Substitutions in a nanobody against an actinomycete carrier domain

Target, a carrier domain-containing protein from Actinomycetes: MSTAPADVEQTIREFLTRVEKLPEALTPDLPLYADGIGLDSLETAELSAILEDDHGTDPFQGDELPQTVGDILSFYAA

Starting nanobody, numbered sequentially along the chain: QVQLQESGGGLVQAGGSLRLSCAASGSTLSTYSVGWYRQAPGKEREFVAGILWNGRTHYADSVKGRFTISRDNDTVYLQMNSLKPEDTAVYYCAARQFGRGRGYLGPLYWGQGTQVTVSS

Predicted complex (target, then binder):
């Protein structure tokens, strides 16, 4: 059930590559939205669905939205 | 290459309703993520609403409760109720096919836009 952080990071990396928003360094502190990677709402929803498909749970369904790459990684590390 | 065509735009009084449609030539939208975006003069294009390949929907805060996105077979709709002058913009649909295990992401396709004008 638990998912290794490297597997989740790879999913994020592949997605960001697909939408042409992969930064030079994908670090945990990197913001997901306008102040960082720049995901829009459709891209965020697509990433949410891909993470659920690949890793079984969706960090974007909770009351608090992930704000950084690290927030997503930490969600799966628990 | 997929071509998208929006329809349903027009002039409407504040408080009125319009229903936009987005259809693809040569393909269905049933396996696509589809988003509606709008751009008012002098402003950046902004997200309005989206429906994913799996049926999940998302809305910008400014339209929640007033707009509804839906899919019926091969067509994606945006029902716009309680329209305000601030909703005046060219509305674009954009679509992207996602496929896990099929290879890479398809390109993002854009429609030509349909004008929505809400008069006070």
């Amino acid at each position: 059930m638990s998912t290794a952080p490297a597997d989740v990071e790879q999913t994020i990396r592949e997605f960001l590559t697909r939408v042409e928003k992969l930064p030079e360094a994908l670090t945990p502190d990197l913001p997901l939205y306008a102040d960082g990677i720049g995901l829009d709402s459709l891209e965020t929803a697509e990433l949410s669905a891909i993470l659920e498909d690949d890793h079984g749970t969706d960090p974007f369904q909770g009351d608090e939205l992930p704000q950084t790459v690290g927030d997503i990684l930490s969600f799966y590390a628990a | 290459q997929v071509q998208l065509q929006e329809s349903g735009g027009g002039l409407v009084q504040a408080g009125g309703s319009l229903r936009l449609s987005c259809a693809a030539s040569g393909s269905t939208l049933s396996t696509y993520s589809v988003g509606w975006y709008r751009q008012a003069p002098g402003k950046e294009r902004e997200f309005v609403a989206g429906i994913l390949w799996n049926g999940r929907t998302h809305y910008a805060d400014s339209v929640k409760g007033r707009f509804t996105i839906s899919r019926d077979n091969d067509t994606v709709y945006l029902q716009m109720n309680s329209l305000k002058p601030e909703d005046t913009a060219v509305y674009y649909c954009a679509a992207r096919q996602f496929g896990r295990g099929r290879g890479y992401l398809g390109p993002l396709y854009w429609g030509q836009g349909t004008q929505v004008t809400v008069s006070s």

All structures and changes in binding described here were predicted by computation, and none was measured.

Round 1 changed P to K at position 107, in the binder's CDR3, where the proline had no steady target contact. Predicted binding was stronger, and the variant became the incumbent. The lysine made no steady contact either. Elsewhere, binder L52 gained packing on target E46 and binder F98 on target R18, while binder W53 left target A49 and binder G103 lost its backbone hydrogen bond to R18. Removing the rigid proline may have let the loop settle differently.

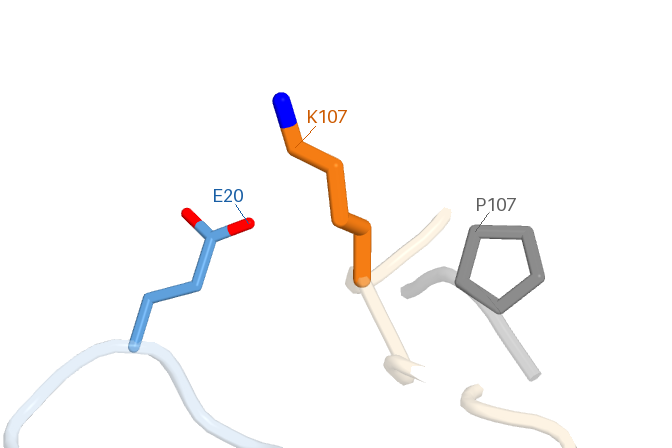
P to K at position 107 near target E20, with the old side chain gray, the new one orange and the target's residues blue. Dashes in these pictures mark polar contacts in a single prediction; only those that persist from model to model count as bonds in the text.

Round 2 substituted R to Y at position 102 in CDR3, where the arginine formed a salt bridge with target E14. Predicted binding was about the same, and the incumbent stayed. The tyrosine found no steady partner, and binder Y104 replaced F98 against target R18. The salt bridge appeared dispensable.

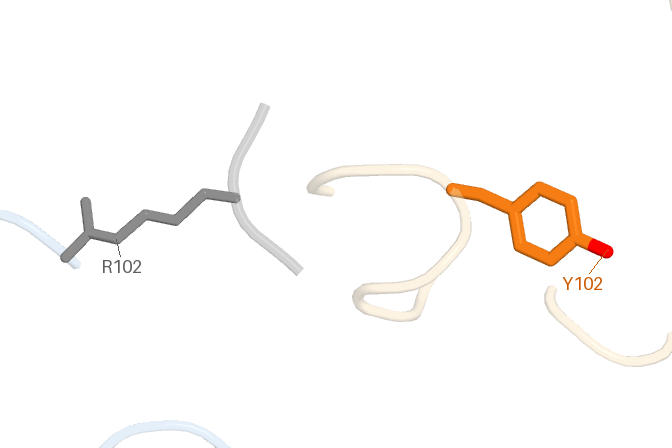
R to Y at position 102, with the old binder laid onto the new pose and no target residue close enough to draw.

In round 3 the substitution was L to S at position 52, a CDR2 residue that packed on target A45 and E46. The variant was dropped with weaker predicted binding. It had no reliable placement on the target. A small polar serine probably could not cover the helix surface as leucine had.

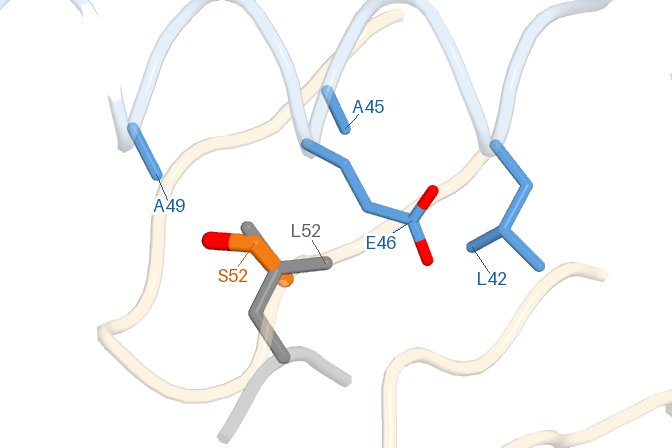
L to S at position 52, with target L42, A45, E46 and A49.

Round 4 combined L to D at position 52, R to L at position 100, L to F at position 105 and K to L at position 107. Binder L52 had packed on target A45 and E46, and in CDR3, R100 had formed salt bridges with target D53 and D54, L105 had grazed target R18, and K107 had no steady contact. Predicted binding was far weaker, and the set was discarded. No dependable pose emerged. Adding negative charge and removing positive charge plausibly suited this acidic surface poorly, though no single substitution could be blamed.

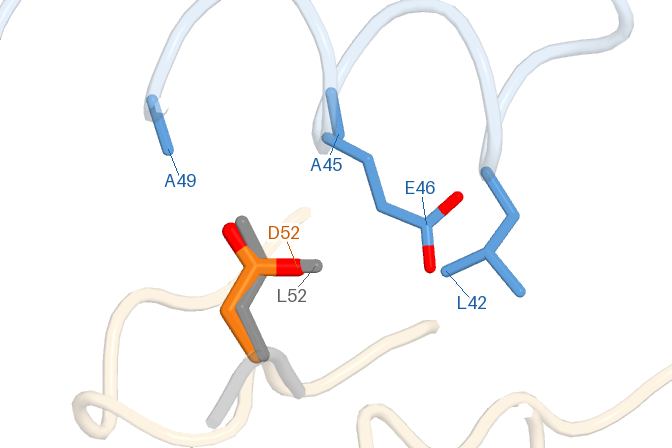
L to D at position 52, with the variant laid onto the earlier pose beside target L42, A45, E46 and A49.

Round 5 made V to A at position 34 in CDR1, G to L at position 50 in CDR2, and F to W at position 98 and Y to G at position 104 in CDR3. Binder F98 had packed on target F15, R18 and I50. V34 had brushed target L42, Y104 had brushed target R18, and G50 had no steady contact. The incumbent held, as predicted binding weakened. The variant's position was uncertain, and this round could not separate the effects of added bulk from those of lost bulk.

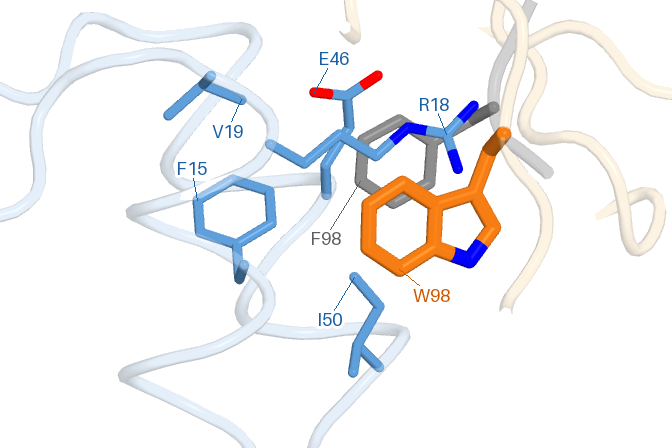
F to W at position 98, with target F15, R18, V19, E46 and I50.

Round 6 tried Y to S at position 104, whose ring only just reached target R18. Predicted binding was essentially unchanged, and the substitution was not kept. The serine had no steady contact, while binder W53 regained target A49. The ring seemed to contribute little.

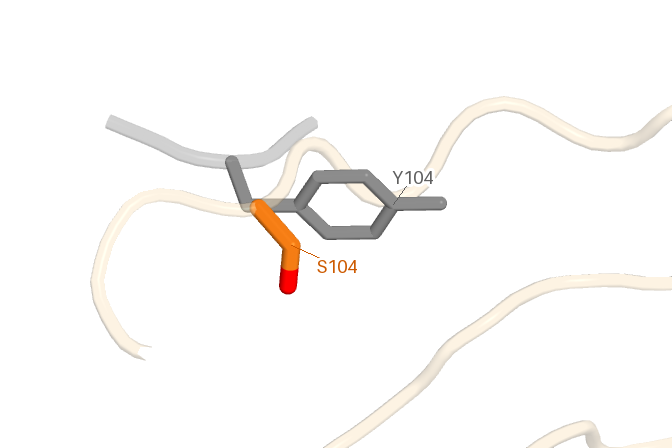
Y to S at position 104, with no target residue close enough to draw.

Round 7 took G to L at position 50 on its own, at a glycine with no steady target contact. Weaker predicted binding left the incumbent in place. The complex could not be modelled with confidence. Leucine may have crowded the neighbouring binder residues that met the target, and this substitution could have been enough to account for round 5.

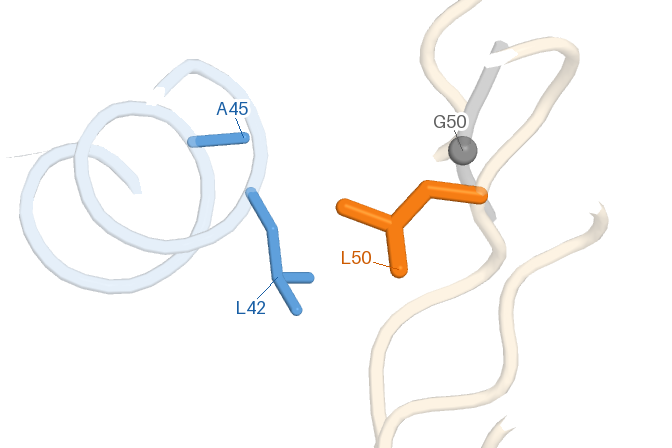
G to L at position 50, with target L42 and A45.

Round 8 changed S to N at position 33 in CDR1. The serine had packed on target L42 and E46 and hydrogen-bonded to E46. Predicted binding strengthened, making this the incumbent. The asparagine kept both interactions with E46 but left L42. Binder W53 traded target E46 for A49, and binder F98 came off target F15 and R18. An amide is a reasonable partner for a carboxylate, but the contacts did not clearly explain the gain.

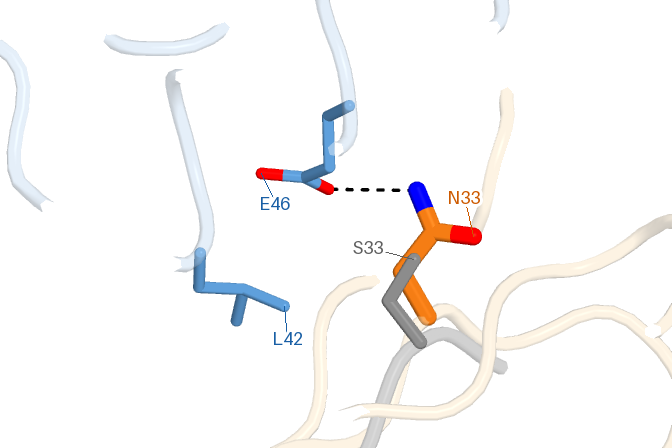
S to N at position 33, with target L42 and E46.

Round 9 substituted G to N at position 99 in CDR3, where the glycine backbone hydrogen-bonded to target R18. Predicted binding was weaker, and the variant was set aside. The asparagine made no steady contact and the pose shifted. Binder L105 reached target F15, but binder W53 lost target I50, and binder R96 lost its packing on target V19 and its salt bridge with E43. This version of the loop may have relied on glycine's flexibility.

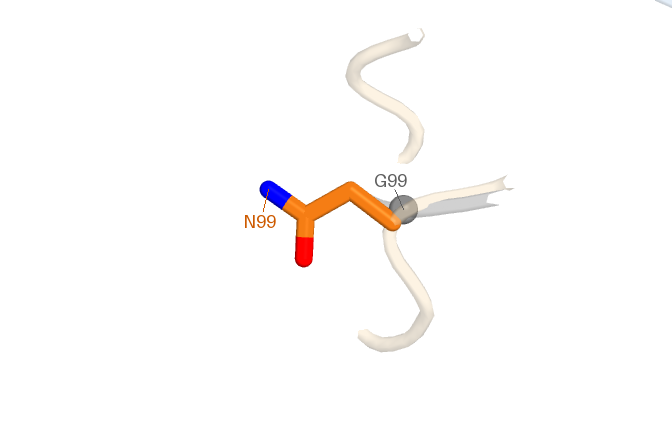
G to N at position 99, with the old binder laid onto the new pose and no target residue close enough to draw.

Round 10 tried G to Q at position 99, the same glycine bonded to target R18. This also gave weaker predicted binding and was not kept. The glutamine had no steady contact. Binder R96 left target V19, binder R100 lost its salt bridge with target D54, and binder G106 lost its hydrogen bond to the R18 backbone. The spread of losses suggested a disturbance of the whole loop.

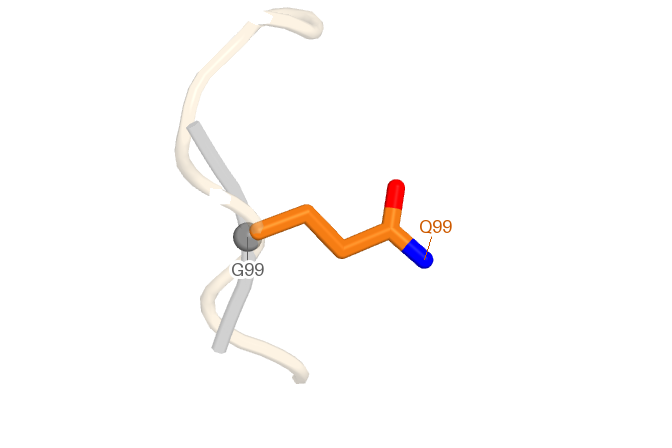
G to Q at position 99, with the old binder laid onto the new pose and no target residue close enough to draw.

Round 11 combined N to D at position 54 and R to W at position 56 in CDR2 with Y to N at position 104 and L to I at position 105. Binder R56 had formed salt bridges with target E52 and D58, hydrogen-bonded to S48 and packed on A49. Binder N54 had grazed target A49, Y104 had packed on target R18, and L105 had lightly touched target T17, R18 and E20. Predicted binding fell below the incumbent's, and the set was dropped. In a shifted pose, binder I105 packed on target F15, R18 and I50 and made a backbone hydrogen bond to R18, but the other new residues had no steady contacts. Binder L52 and W53 also lost packing. Losing the R56 salt bridges was a plausible cause, though not an isolated one.

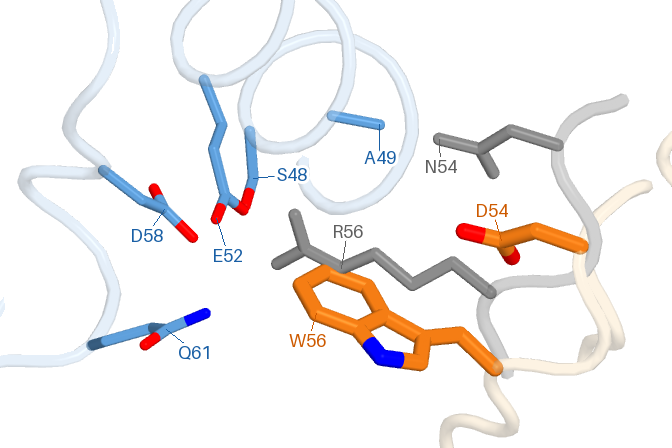
R to W at position 56 and N to D at position 54, with target S48, A49, E52, D58 and Q61.

Round 12 returned to R to Y at position 102, where the arginine now had no steady target contact. Predicted binding was weaker, so the incumbent remained. The tyrosine only skimmed target E14 and R18. Binder R96 lost target V19, G99 its hydrogen bond to target R18, and R100 its salt bridge with target D53. Set against round 2, this suggested that the tyrosine's effect depended on the surrounding sequence.

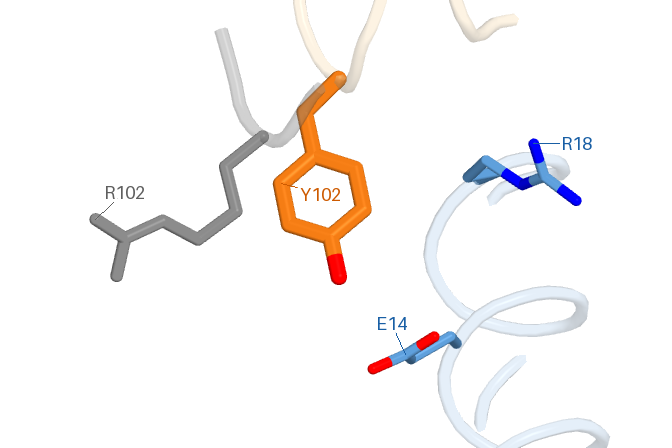
R to Y at position 102, with the old binder laid onto the new pose beside target E14 and R18.

Round 13 changed L to S at position 105, which lay loosely against target T17, R18 and E20. Predicted binding hardly moved, and the variant was not adopted. The serine still brushed R18, while binder F98 lost its packing on target I50. The leucine's bulk appeared unnecessary.

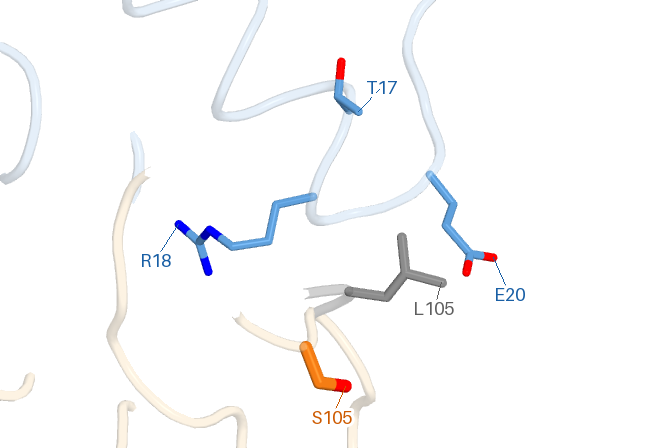
L to S at position 105, with target T17, R18 and E20.

Round 14 brought together N to A at position 33, R to Y at position 102, G to S at position 103 and L to S at position 105. Binder N33 had packed on and hydrogen-bonded to target E46, R102 and G103 had no steady contacts, and L105 had grazed target T17, R18 and E20. Predicted binding was stronger, and all four passed into the new incumbent.

Binder Y102 now hydrogen-bonded to target Q10 and packed on E14 and T17, using both its hydroxyl and its ring. Binder S105 made a backbone hydrogen bond to target R18, A33 kept only the packing on target E46, and S103 had no steady contact. Binder Q97 gained a backbone hydrogen bond to R18, R100 a salt bridge with E14, and W53 packing on E46. Binder W53 and R56 left target A49, and R56 also left S48. Neither Y102 nor S105 had helped alone, so the gain may have come from the combination reseating CDR3, or from the substitutions never tried singly.

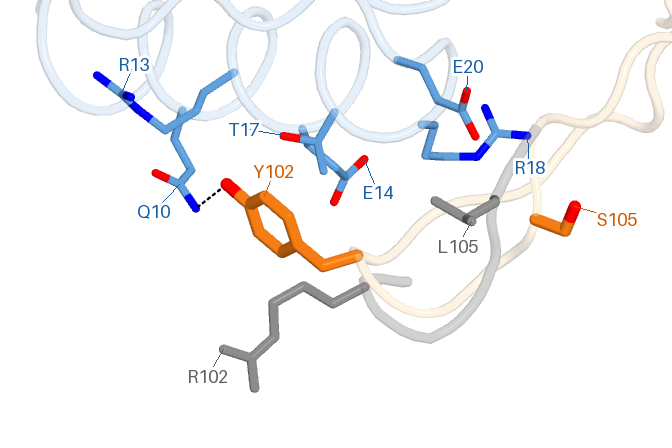
R to Y at position 102 and L to S at position 105, with target Q10, R13, E14, T17, R18 and E20.

Round 15 made R to K at position 100, G to R at position 101, Y to Q at position 104 and L to V at position 108, all in CDR3. Binder R100 had formed salt bridges with target E14 and D54, and the G101 backbone had hydrogen-bonded to E14. Binder Y104 and L108 had made glancing contact with target R18 and L42, respectively. Far weaker predicted binding ruled the set out. There was no trustworthy pose. Lysine may have spanned the acids less well, or a large residue at 101 may have distorted the loop.

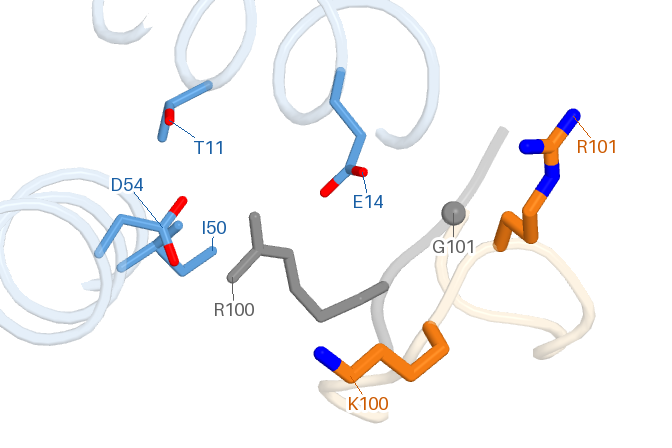
R to K at position 100 and G to R at position 101, with the variant laid onto the earlier pose beside target T11, E14, I50 and D54.

Round 16 revisited G to Q at position 99, whose backbone still hydrogen-bonded to target R18. Predicted binding was about level with the incumbent's, and glycine was retained. This time the glutamine preserved the backbone bond. Binder A33 gained packing on target L42 and S105 a hydrogen bond to target E20, while Y102 lost its bond to target Q10. The altered loop apparently had room for a side chain that the earlier one had not tolerated.

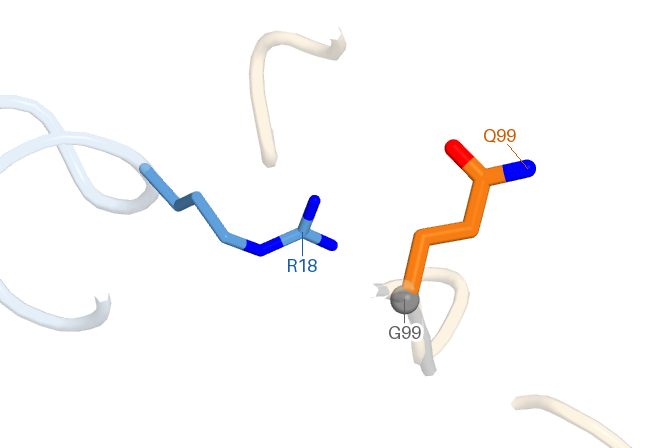
G to Q at position 99, with target R18.

Round 17 combined R to K at position 96, F to Y at position 98, G to R at position 99 and G to T at position 101. Binder R96, in CDR3, had packed on target V19 and E46 and formed salt bridges with E43 and E46. F98 had packed on target I50, and the G99 and G101 backbones had hydrogen-bonded to target R18 and E14, respectively. Predicted binding weakened greatly, and nothing was carried forward. The variant could not be placed reliably. Losing arginine's broad charged head or the glycines' flexibility could each have contributed.

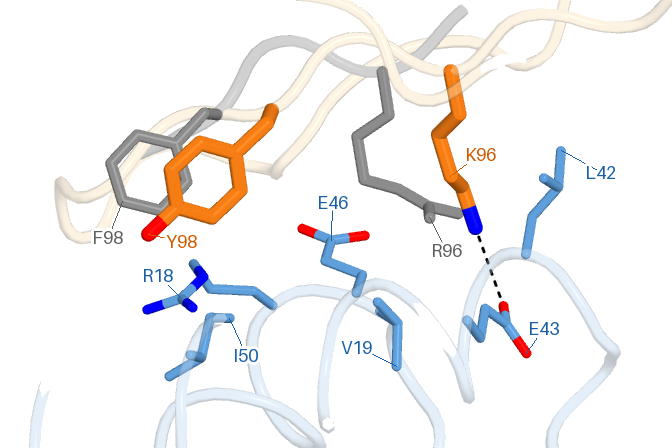
R to K at position 96 and F to Y at position 98, with target R18, V19, L42, E43, E46 and I50.

Round 18 substituted R to H at position 100, the residue paired with target E14 and D54. The incumbent stayed, since predicted binding was weaker. The histidine made a hydrogen bond to target D53 in place of the salt bridges. Binder G101 lost its backbone bond to E14, although W53 regained target A49. Shorter and mostly uncharged, histidine probably could not link the acids as arginine had.

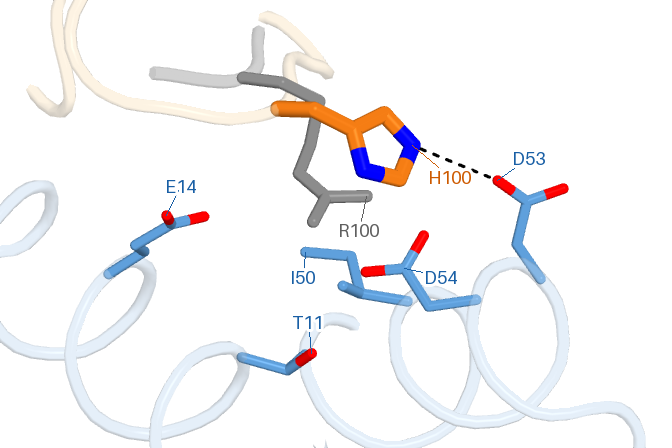
R to H at position 100, with target T11, E14, I50, D53 and D54.

Round 19 changed F to Y at position 98, where the ring packed on target I50. Predicted binding was stronger, and the variant became the incumbent. The tyrosine packed on I50 too, with no new contact to explain the gain. The result suggested that the trouble in round 17 had come from the accompanying substitutions.

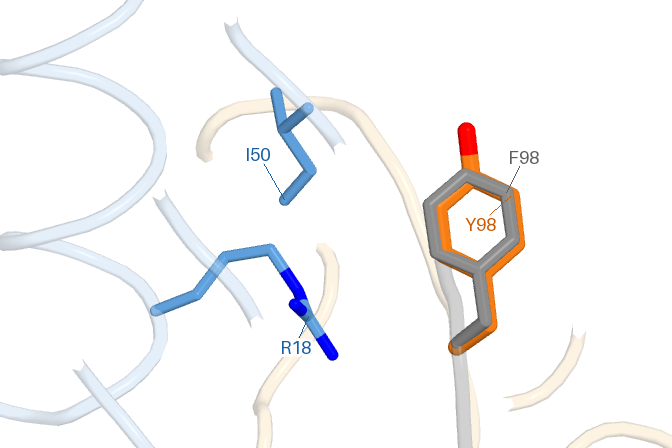
F to Y at position 98, with target R18 and I50.

That variant was the best overall, with a confidently modelled interface and far stronger predicted binding than the start. It differed from the starting nanobody at A33, Y98, Y102, S103, S105 and K107.

Final design: QVQLQESGGGLVQAGGSLRLSCAASGSTLSTYAVGWYRQAPGKEREFVAGILWNGRTHYADSVKGRFTISRDNDTVYLQMNSLKPEDTAVYYCAARQYGRGYSYSGKLYWGQGTQVTVSS

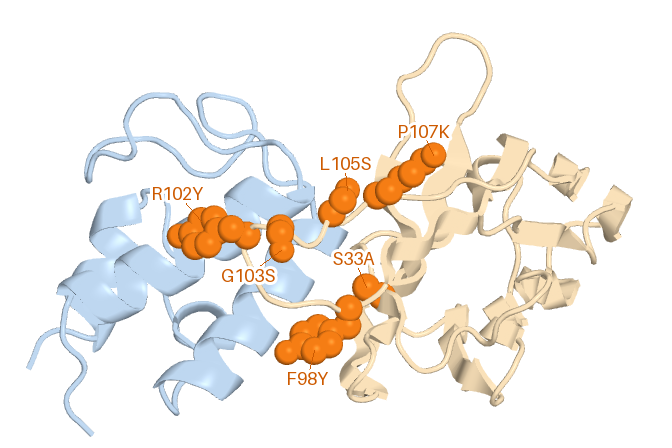
The whole final complex, with the target pale blue, the binder pale orange and the side chains that differ from the start as orange spheres.

The predictions favored a binder that met this target's acidic surface with arginines: R56 against target E52 and D58, R96 against E43 and E46, and R100 against E14 and D54. Only R100 was tested singly, but every variant replacing one of these had weaker predicted binding, including the sets that used lysine.

They also favored hydrophobic and aromatic cover for the target helix running from S41 to I50. Binder F47 lay on target S41 and L42, H58 on A45, L52 on A45 and E46, A33 on E46, W53 on E46 and I50, and Y98 on I50. Framework Y37 added a hydrogen bond to target D40. Along the target's first helix, CDR3 worked largely through its backbone, with Q97, G99 and G106 bonded to target R18 and G101 to E14. Tyrosine at 102 reached target Q10, E14 and T17, but only in the company of the other round 14 substitutions.

Positions 104 and 105 tolerated serine, and lysine was favored over proline at 107. The predictions argued against a small polar or acidic residue at 52, bulk at 50 and histidine at 100. They also gave no reason to replace the glycines at 99 and 101, since no variant that did so improved predicted binding.